Target, ribonuclease VapC (the sequence may be one domain of it): MSGYLIDTNVVAALLRRPPDAEIAKWIGSQVETDLFLSVITVGEIRKGISMLAPQVRRRADAIEAWLERDLLVRFAGRILPIDLKVAAAWGRILGESHRRGASRPAVDALIGATASVHALAVVTRNVRDFAGMGIAIANPWGE
Starting design, a nanobody numbered sequentially from its first residue: EVQLVESGGGVVQPGGSLRLSCVASRINFSLSSFAWYRQTPGNQRDWLATIWWNGLIAYADSVKGRFTVSRDNAKNTVYLQMNSLRPEDTALYYCRDRRHNYWGQGTLVTVSS

Co-folded model of the target and the binder:
Amino acid sequence: MSGYLIDTNVVAALLRRPPDAEIAKWIGSQVETDLFLSVITVGEIRKGISMLAPQVRRRADAIEAWLERDLLVRFAGRILPIDLKVAAAWGRILGESHRRGASRPAVDALIGATASVHALAVVTRNVRDFAGMGIAIANPWGE
Amino acid sequence: EVQLVESGGGVVQPGGSLRLSCVASRINFSLSSFAWYRQTPGNQRDWLATIWWNGLIAYADSVKGRFTVSRDNAKNTVYLQMNSLRPEDTALYYCRDRRHNYWGQGTLVTVSS
Repeated sequence: MSGYLIDTNVVAALLRRPPDAEIAKWIGSQVETDLFLSVITVGEIRKGISMLAPQVRRRADAIEAWLERDLLVRFAGRILPIDLKVAAAWGRILGESHRRGASRPAVDALIGATASVHALAVVTRNVRDFAGMGIAIANPWGE
Repeated sequence: EVQLVESGGGVVQPGGSLRLSCVASRINFSLSSFAWYRQTPGNQRDWLATIWWNGLIAYADSVKGRFTVSRDNAKNTVYLQMNSLRPEDTALYYCRDRRHNYWGQGTLVTVSS
């Protein structure tokens, strides 16, 4: 399989007003069916919505409507689960990082594991977060 | 099945302008997003611009500032306004539906003195 696994920060950049210009350009240049999400990214967006204060309810409602009516619909069939293969890859990545003395957030390792199992490049601004996982990384910002 | 028909190509002098049209049928146009590409013989198609259903637009660096994409939902038409044309803009120009992976036949633009 070839394609791209979009990390949560990239999805968040599209939600900005106005949307981040570099990521809009990069997404626009891709074939949409080459773009994938992890179920973890959906969870992180839900977490972000749930963390918003009651005073900004209209913004929370807007993000939720966008999630349910746009993102989940657009990516139907391309939202990748955390299954046994991904969990096994995740454990290997965390164990290897520990042996090297590197602390690695579990969520980043889950994204990296998903990309590894499905032979996808991770699209992120934070290249360092995925370095050393043996996966291809794409950074639309060129940094 | 989706049908896309490009038109408006032709021969133009350097520095000139052309407006390309892409008429789409058998598609829910107002919910669809479209992209323009161009191709020279022996090369891959180059992405130029995308216009989303919600009005968001993105351009390739090579055409930003010179090309403008727009859409008219009432006419099921996407436009590409090309200004300040250069000989290297000579190509076959295609529109594409982003979700259904359909291409039009293309319309030829020749920029030459």
Every structure and every binding verdict below comes out of computation; none has been measured.

### Trp53Arg with Ala58Pro

What happens to the starting design, the first running best, when two CDR2 residues of the binder change, Trp53 to Arg and Ala58 to Pro?

Predicted affinity decreases, and the starting design stays the running best. Before the swaps, binder Trp53 packs against the target's Asp70, while binder Ala58 only grazes the target's Ala24 and Lys25. Afterwards the model settles on no reliable placement, so the new contacts cannot be read. One inference is that arginine, despite a charge opposite to Asp70's, does not replace tryptophan's broad aromatic surface.

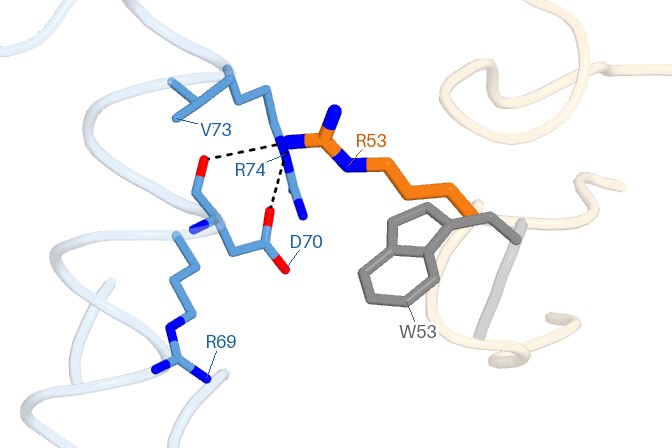
Trp53Arg in close-up, with the old side chain gray, the new one orange and the target's residues, including Asp70 and Arg74, blue. These views use one predicted model apiece and draw its polar contacts as dashes; only those that persist from model to model count as bonds in the text.

### Tyr59Asn with Arg99Tyr

Can the binder take Asn for Tyr59 in CDR2 and Tyr for Arg99 in CDR3?

This candidate is inferior by the score, and neither swap is kept. In the running best, the side chain of binder Arg99 hydrogen-bonds to the backbone of the target's Arg74 and packs against that residue; binder Tyr59 makes only slight contact with the target's Lys25. The variant's pose is too uncertain to show what replaces these. Tyrosine probably cannot reproduce arginine's combination of length, charge and hydrogen bonding.

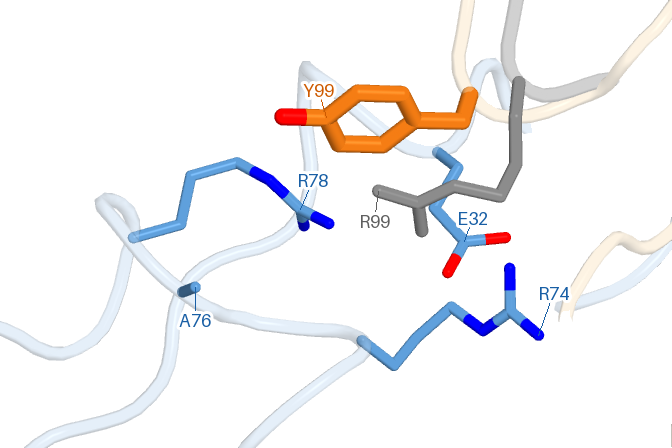
Arg99Tyr in close-up, with the target's Glu32, Arg74, Ala76 and Arg78.

### Trp52Lys with Arg96Trp

Suppose the binder trades an aromatic for a charge at position 52 in CDR2, and a charge for an aromatic at position 96 in CDR3. Does Trp52Lys with Arg96Trp help?

By the score it is inferior, so the running best stands. Binder Trp52 starts out packed on the target's Ile27 and Gly28, and binder Arg96 on the target's Val31. No trustworthy pose emerges for the variant. A likely contributor is lysine's charge, which suits nonpolar Ile27 less well than an aromatic ring does.

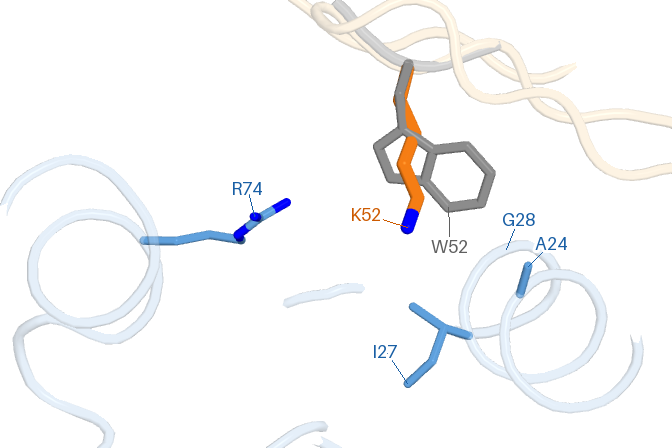
Trp52Lys laid onto the earlier design's pose, with the target's Ala24, Ile27, Gly28 and Arg74.

### Thr50Arg with Leu56Thr

Both swaps fall in the binder's CDR2. How does the candidate fare with Arg at 50 and Thr at 56?

Predicted affinity decreases, and both swaps are dropped. Binder Thr50 packs on the target's Gly28, and its side chain hydrogen-bonds to that glycine's backbone; binder Leu56 lightly touches the target's Pro19. With the swaps, the modelled interface is no longer dependable. Arginine is much larger than threonine, so crowding against Gly28 is a reasonable suspicion, though Leu56Thr may share the blame.

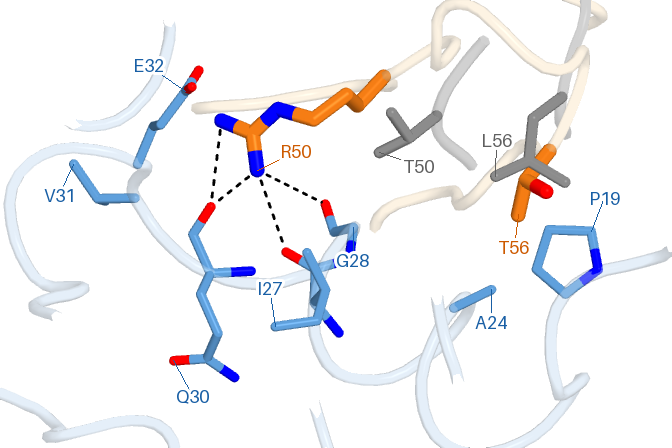
Thr50Arg and Leu56Thr in close-up, with the target's Pro19, Gly28, Gln30 and Glu32 among the residues drawn.

### Trp52Val, Leu56Tyr and Tyr59Val

If lysine is a poor stand-in at binder position 52, is a nonpolar valine better, when Leu56Tyr and Tyr59Val join it in CDR2?

No: the candidate is inferior by the score, and the running best is unchanged. Binder Trp52 loses its established packing on the target's Ile27 and Gly28, while positions 56 and 59 had only light contacts, with the target's Pro19 and Lys25. The new arrangement is left unresolved. Valine is nonpolar but small, so it probably covers less of the target than tryptophan.

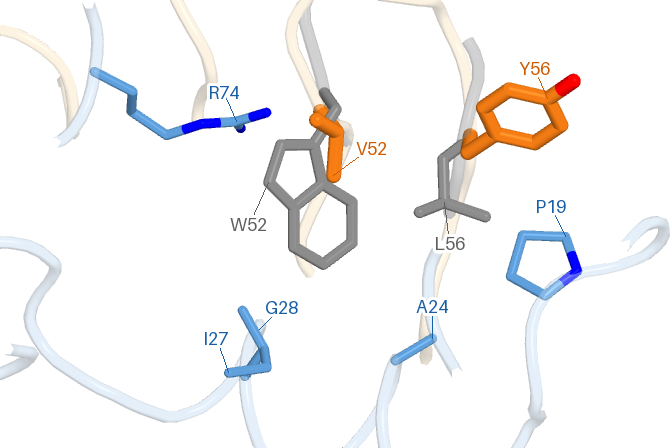
Leu56Tyr and Trp52Val laid onto the earlier design's pose, with the target's Pro19, Ile27 and Gly28 among the residues drawn.

### Ala58Ser, Tyr59Gly and Arg99Lys

Is positive charge alone enough at binder position 99? Here Arg99Lys in CDR3 comes with Ala58Ser and Tyr59Gly in CDR2.

Predicted affinity decreases again, and nothing carries forward. Binder Arg99 had been bonded to the backbone of the target's Arg74 and packed against it; Ala58 and Tyr59 had only marginal contacts around the target's Lys25. The model cannot place the variant with confidence. Lysine keeps the charge but not arginine's broader hydrogen-bonding group, which may matter, although Tyr59Gly also removes a whole side chain.

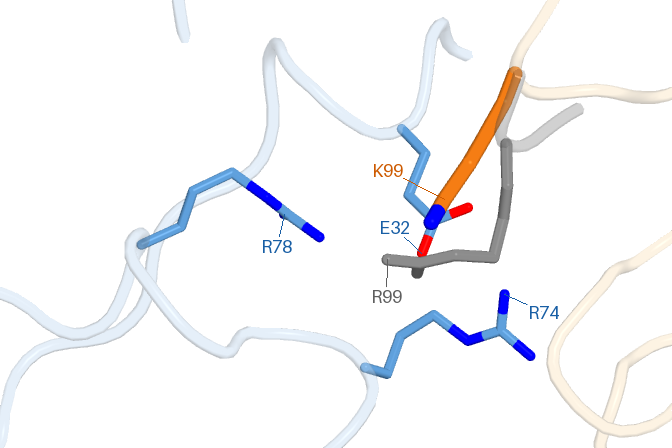
Arg99Lys in close-up, with the target's Glu32, Arg74 and Arg78.

### Leu56Glu with Tyr59Leu

What if only lightly touching CDR2 residues of the binder change, Leu56 to Glu and Tyr59 to Leu?

Even so, the candidate is inferior by the score, and the running best holds. Binder Leu56 brushes the target's Pro19 and binder Tyr59 the target's Lys25; what follows the swaps is not clearly modelled. A charged glutamate is plausibly a poor neighbor for nonpolar Pro19, but the separate effects are unknown.

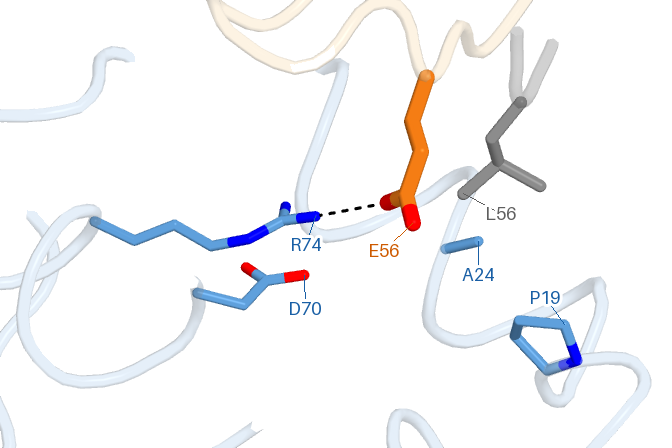
Leu56Glu in close-up, with the target's Pro19, Ala24, Asp70 and Arg74.

### Trp53Gln with Ala58Gln

Could a neutral polar side chain serve at binder position 53, with a second glutamine at 58, also in CDR2?

Predicted affinity decreases, so Trp53 and Ala58 remain. The running best has binder Trp53 packed on the target's Asp70 and binder Ala58 just reaching the target's Ala24 and Lys25. Once more, no firm pose reveals the replacement contacts. Glutamine, like arginine earlier, lacks tryptophan's aromatic surface, which is the simplest inference.

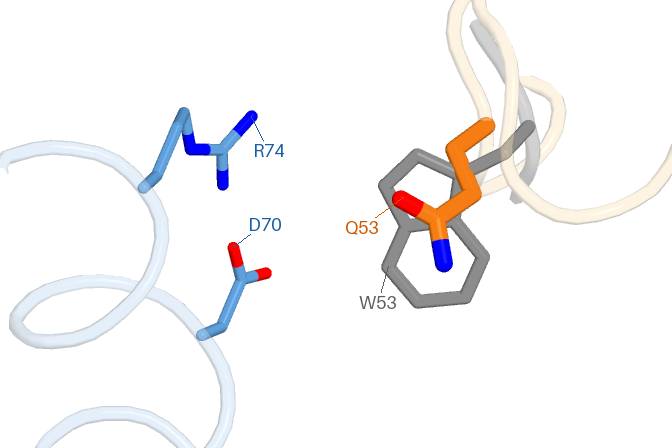
Trp53Gln laid onto the earlier design's pose, with the target's Asp70 and Arg74.

### Trp52Phe, Leu56Val and Tyr59His

Now three CDR2 positions of the binder change together: Trp52 to Phe, Leu56 to Val and Tyr59 to His. Is this any different?

It is superior by the score, and all three swaps carry forward in the new running best. Binder Phe52 keeps the packing on the target's Ile27 and Gly28 and adds Leu14. Binder Val56 now packs properly on the target's Pro19, His59 still only skims Lys25, and the unchanged binder Trp53 gains a hydrogen bond to the target's Asp70. Phenylalanine probably works because it stays aromatic and nonpolar, but the trio's gain cannot be divided among its members.

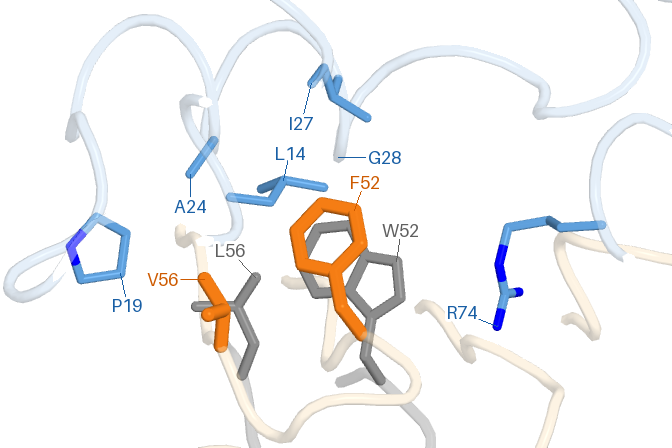
Trp52Phe and Leu56Val in close-up, with the target's Leu14, Pro19, Ile27 and Gly28 among the residues drawn.

### Leu31Gln, Phe52Ser and Arg98Asn

How much polarity does the new running best tolerate, with Gln at 31 in CDR1, Ser at 52 in CDR2 and Asn at 98 in CDR3 of the binder?

Very little, it seems: predicted affinity decreases greatly, and the swaps are discarded. Beforehand, the backbone of binder Leu31 hydrogen-bonds to the target's Arg74, Phe52 packs on the target's Leu14, Ile27 and Gly28, and the side chain of Arg98 bonds to the backbones of the target's Ile27 and Gln30. Afterwards no pose is convincing. Small, polar serine is a likely weak substitute for Phe52's nonpolar packing.

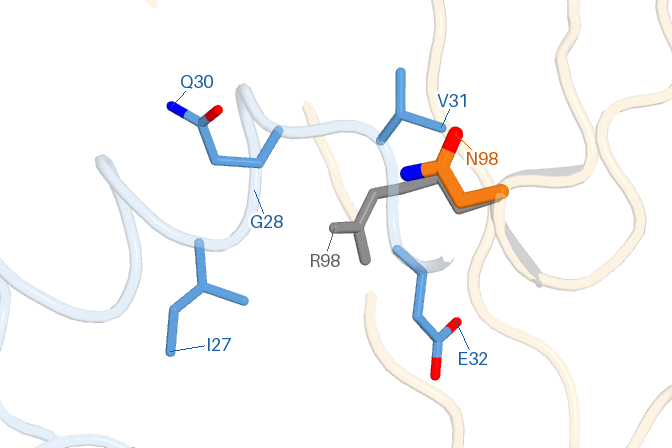
Arg98Asn laid onto the earlier design's pose, with the target's Ile27, Gly28, Gln30, Val31 and Glu32.

### Leu31Met with Ile57Ala

What does a nonpolar swap do at binder position 31 in CDR1, paired with Ile57Ala in CDR2?

The candidate is superior by the score, and Met31 and Ala57 join the running best. The backbone of binder residue 31 still hydrogen-bonds to the target's Arg74, and residue 57 has no steady target contact before or after. These contacts do not explain the gain. They show only that methionine is compatible with the existing bond.

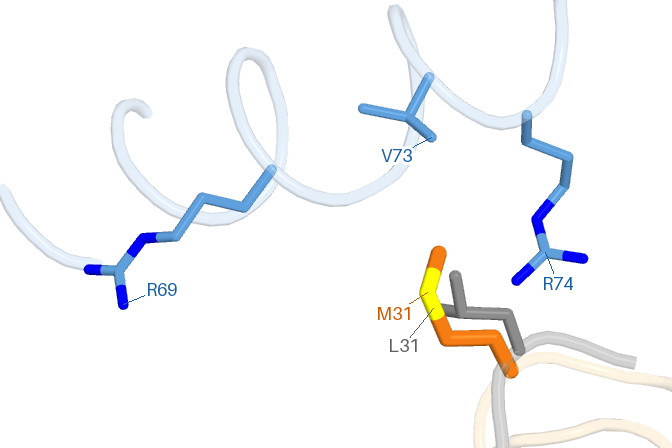
Leu31Met in close-up, with the target's Arg69, Val73 and Arg74.

### Asn54Arg with Arg99Trp

Would the binder profit from Arg at position 54 in CDR2 and Trp at 99 in CDR3?

Predicted affinity decreases greatly, and the running best is retained. There, the side chain of binder Asn54 hydrogen-bonds to the backbone of the target's Leu14. Binder Arg99 now packs on the target's Glu32 and bonds to the backbone of the target's Val73. The variant offers no dependable view of either site. Tryptophan lacks the positive charge that suits Glu32, a possible part of the loss.

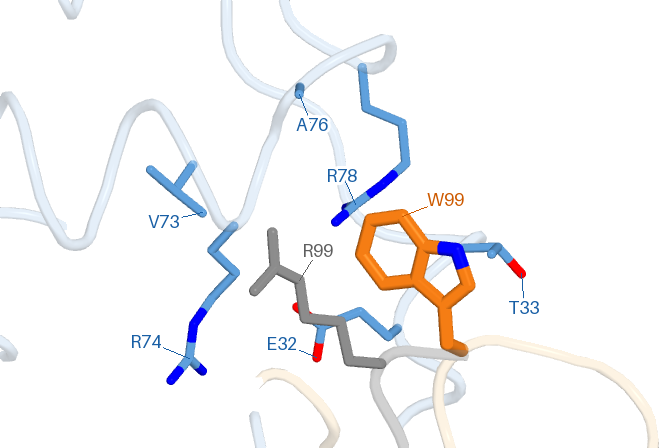
Arg99Trp in close-up, with the target's Glu32, Val73 and Arg74 among the residues drawn.

### Met31Phe with Ala58Met

Can both binder sites take larger nonpolar side chains, Phe at 31 in CDR1 and Met at 58 in CDR2?

By the score this is far inferior, and neither is kept. Binder Met31 bonds through its backbone to the target's Arg74, and binder Ala58 now packs on the target's Ala24. With the larger residues the computed pose becomes unreliable. Crowding is a fair inference, but which swap causes it remains open.

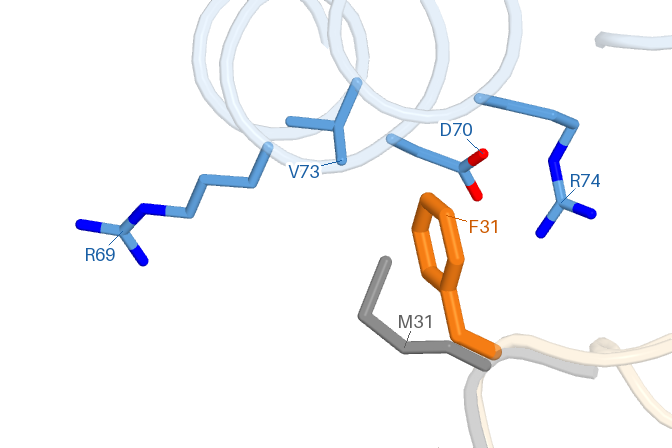
Met31Phe in close-up, with the target's Arg69, Asp70, Val73 and Arg74.

### Val56Ile with Ala58Pro

Do modest nonpolar changes in the binder's CDR2, Val56 to Ile and Ala58 to Pro, improve the fit?

They do not: predicted affinity decreases, and the running best stays. This time the pose is readable. Binder Ile56 still packs on the target's Pro19, and binder Pro58 packs on Ala24 and also Lys25. The losses lie nearby, where binder Phe52 no longer packs on the target's Leu14 and binder Asn54 loses its hydrogen bond to that leucine's backbone. Local contacts can survive, then, while neighboring ones disappear.

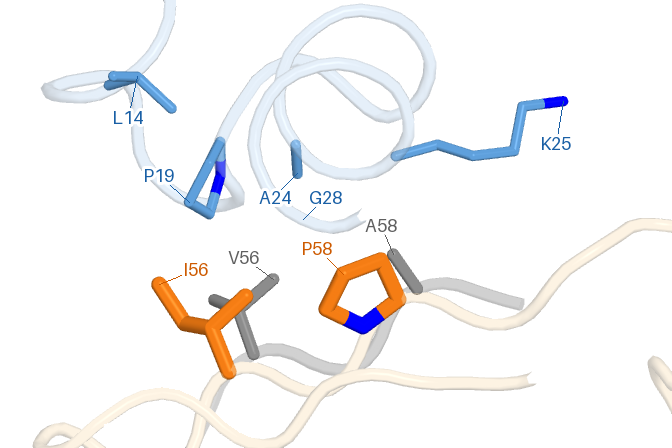
Ala58Pro and Val56Ile in close-up, with the target's Leu14, Pro19, Ala24, Lys25 and Gly28.

### Phe52Leu with Arg99Glu

What if binder Phe52 in CDR2 becomes nonpolar but not aromatic Leu, while Arg99 in CDR3 reverses its charge to Glu?

The candidate is far inferior by the score, and both swaps are dropped. Binder Phe52 had packed on the target's Leu14, Ile27 and Gly28, and binder Arg99 on the target's Glu32, with a hydrogen bond to the backbone of Val73. The variant's contacts are unresolved. Glutamate would bring a like charge toward Glu32, a plausible source of repulsion.

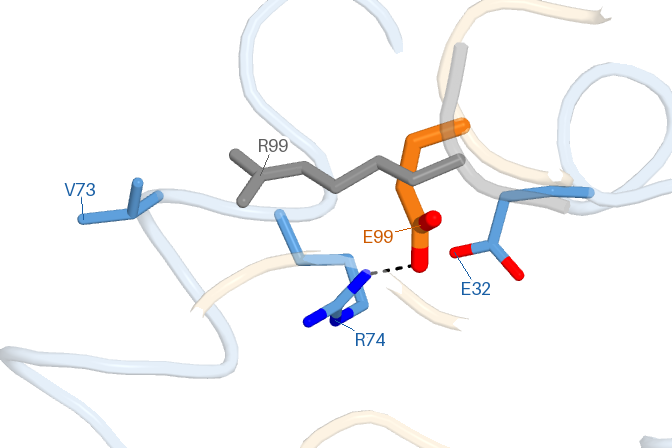
Arg99Glu in close-up, with the target's Glu32, Val73 and Arg74.

### Phe52Trp, Arg98Glu and Arg99Lys

Does the original tryptophan at binder position 52 suit the running best, now with Glu at 98 and Lys at 99 in CDR3?

Predicted affinity decreases greatly, leaving the running best in place. Binder Arg98 had bonded to the backbones of the target's Ile27 and Gln30 and packed on Glu32; binder Arg99 also met Glu32. No solid pose replaces that network. Glu98 probably repels Glu32, so this result says little about Trp52 by itself.

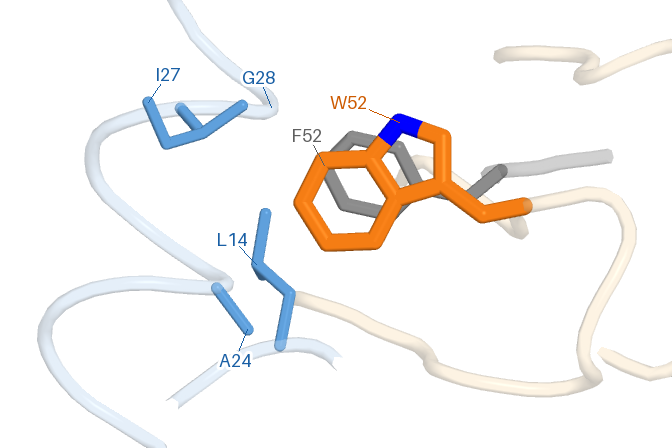
Phe52Trp in close-up, with the target's Leu14, Ala24, Ile27 and Gly28.

### Phe52Ile with Arg98His

Is the binder better with Ile at 52 in CDR2 and His at 98 in CDR3?

It is far inferior by the score, and Phe52 and Arg98 stay. Phe52's packing on the target's Leu14, Ile27 and Gly28, and Arg98's bonds to the backbones of Ile27 and Gln30, give way to an arrangement the model cannot define. Isoleucine is nonpolar but lacks an aromatic ring, which may weaken the packing; histidine's share is unknown.

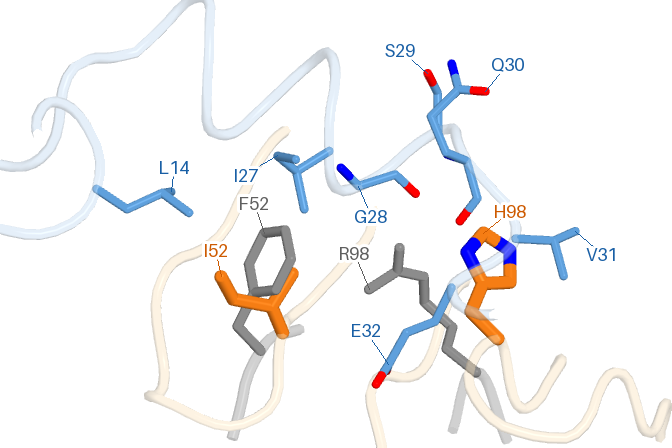
Arg98His and Phe52Ile in close-up, with the target's Leu14, Ile27, Gln30 and Glu32 among the residues drawn.

### Asn28Thr with Arg98Met

What if binder position 98 in CDR3 gives up its charge for a long nonpolar side chain, Met, while Asn28 in CDR1 becomes Thr?

Predicted affinity increases greatly, and both swaps enter the running best. Binder Met98 loses arginine's side-chain bonds to the target's Ile27 and Gln30 backbones, but packs on Gln30 and forms a backbone-to-backbone hydrogen bond with Glu32. Elsewhere, binder Phe52 adds packing on the target's Ala24, Ala58 on Lys25 and Asn101 on Val31. Methionine's nonpolar length may favor this broader packing. Residue 28 has no steady target contact in either design, yet its contribution cannot be excluded.

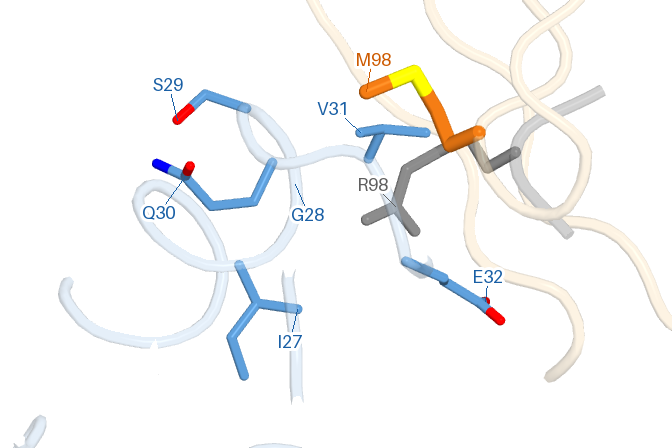
Arg98Met in close-up, with the target's Ile27, Gly28, Gln30 and Glu32 among the residues drawn.

### What this target wants from a binder

The last candidate is the overall best, with a predicted affinity far above the starting design's. It carries Thr28, Met31, Phe52, Val56, Ala57, His59 and Met98.

Final design: EVQLVESGGGVVQPGGSLRLSCVASRITFSMSSFAWYRQTPGNQRDWLATIFWNGVAAHADSVKGRFTVSRDNAKNTVYLQMNSLRPEDTALYYCRDMRHNYWGQGTLVTVSS

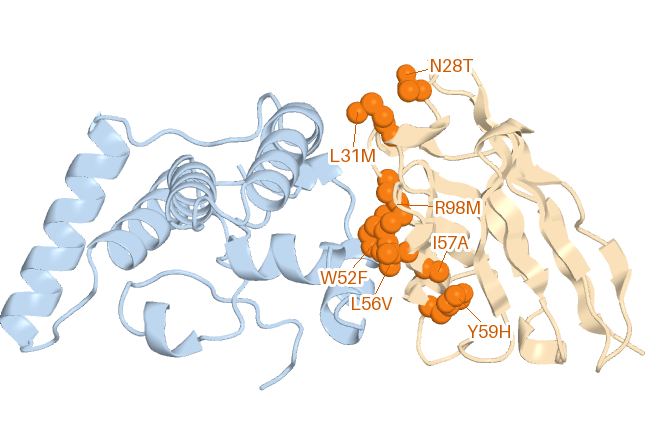
The whole final complex, with the target pale blue, the binder pale orange and the side chains that differ from the start shown as orange spheres.

The predictions favor an aromatic, nonpolar residue at binder position 52, facing the target's Leu14, Ala24, Ile27 and Gly28. Phe is the best found; Lys, Ser, Val, Leu and Ile all appear in losing candidates, though always with other swaps. Trp53 is worth keeping beside the target's Asp70 and Arg74, since Arg and Gln both accompany losses.

Near the target's Pro19, a compact nonpolar Val56 is favored. At 58, small Ala fits against Ala24 and Lys25, and none of its replacements helps. Thr50, bonded to Gly28's backbone, also looks worth keeping, on the evidence of one paired trial. Met31 suits the site where the binder's backbone meets Arg74; Gln and Phe there come with large losses.

In CDR3, position 98 favors a long nonpolar Met over Arg, while Asn, Glu and His occur only in losing candidates. Position 99 favors Arg, which packs on Glu32 even though its charge lies close to that of the target's Arg74; Tyr, Lys, Trp and Glu all fare worse in combination. Trp47, against Lys25, Gly28 and Ser29, and Asp61, in a salt bridge with Lys25, persist throughout but are never tested.

What to avoid, on these predictions, is polarity at 52, extra bulk at 58 and negative charge near Glu32. Because every candidate combines swaps, these are leanings rather than isolated effects.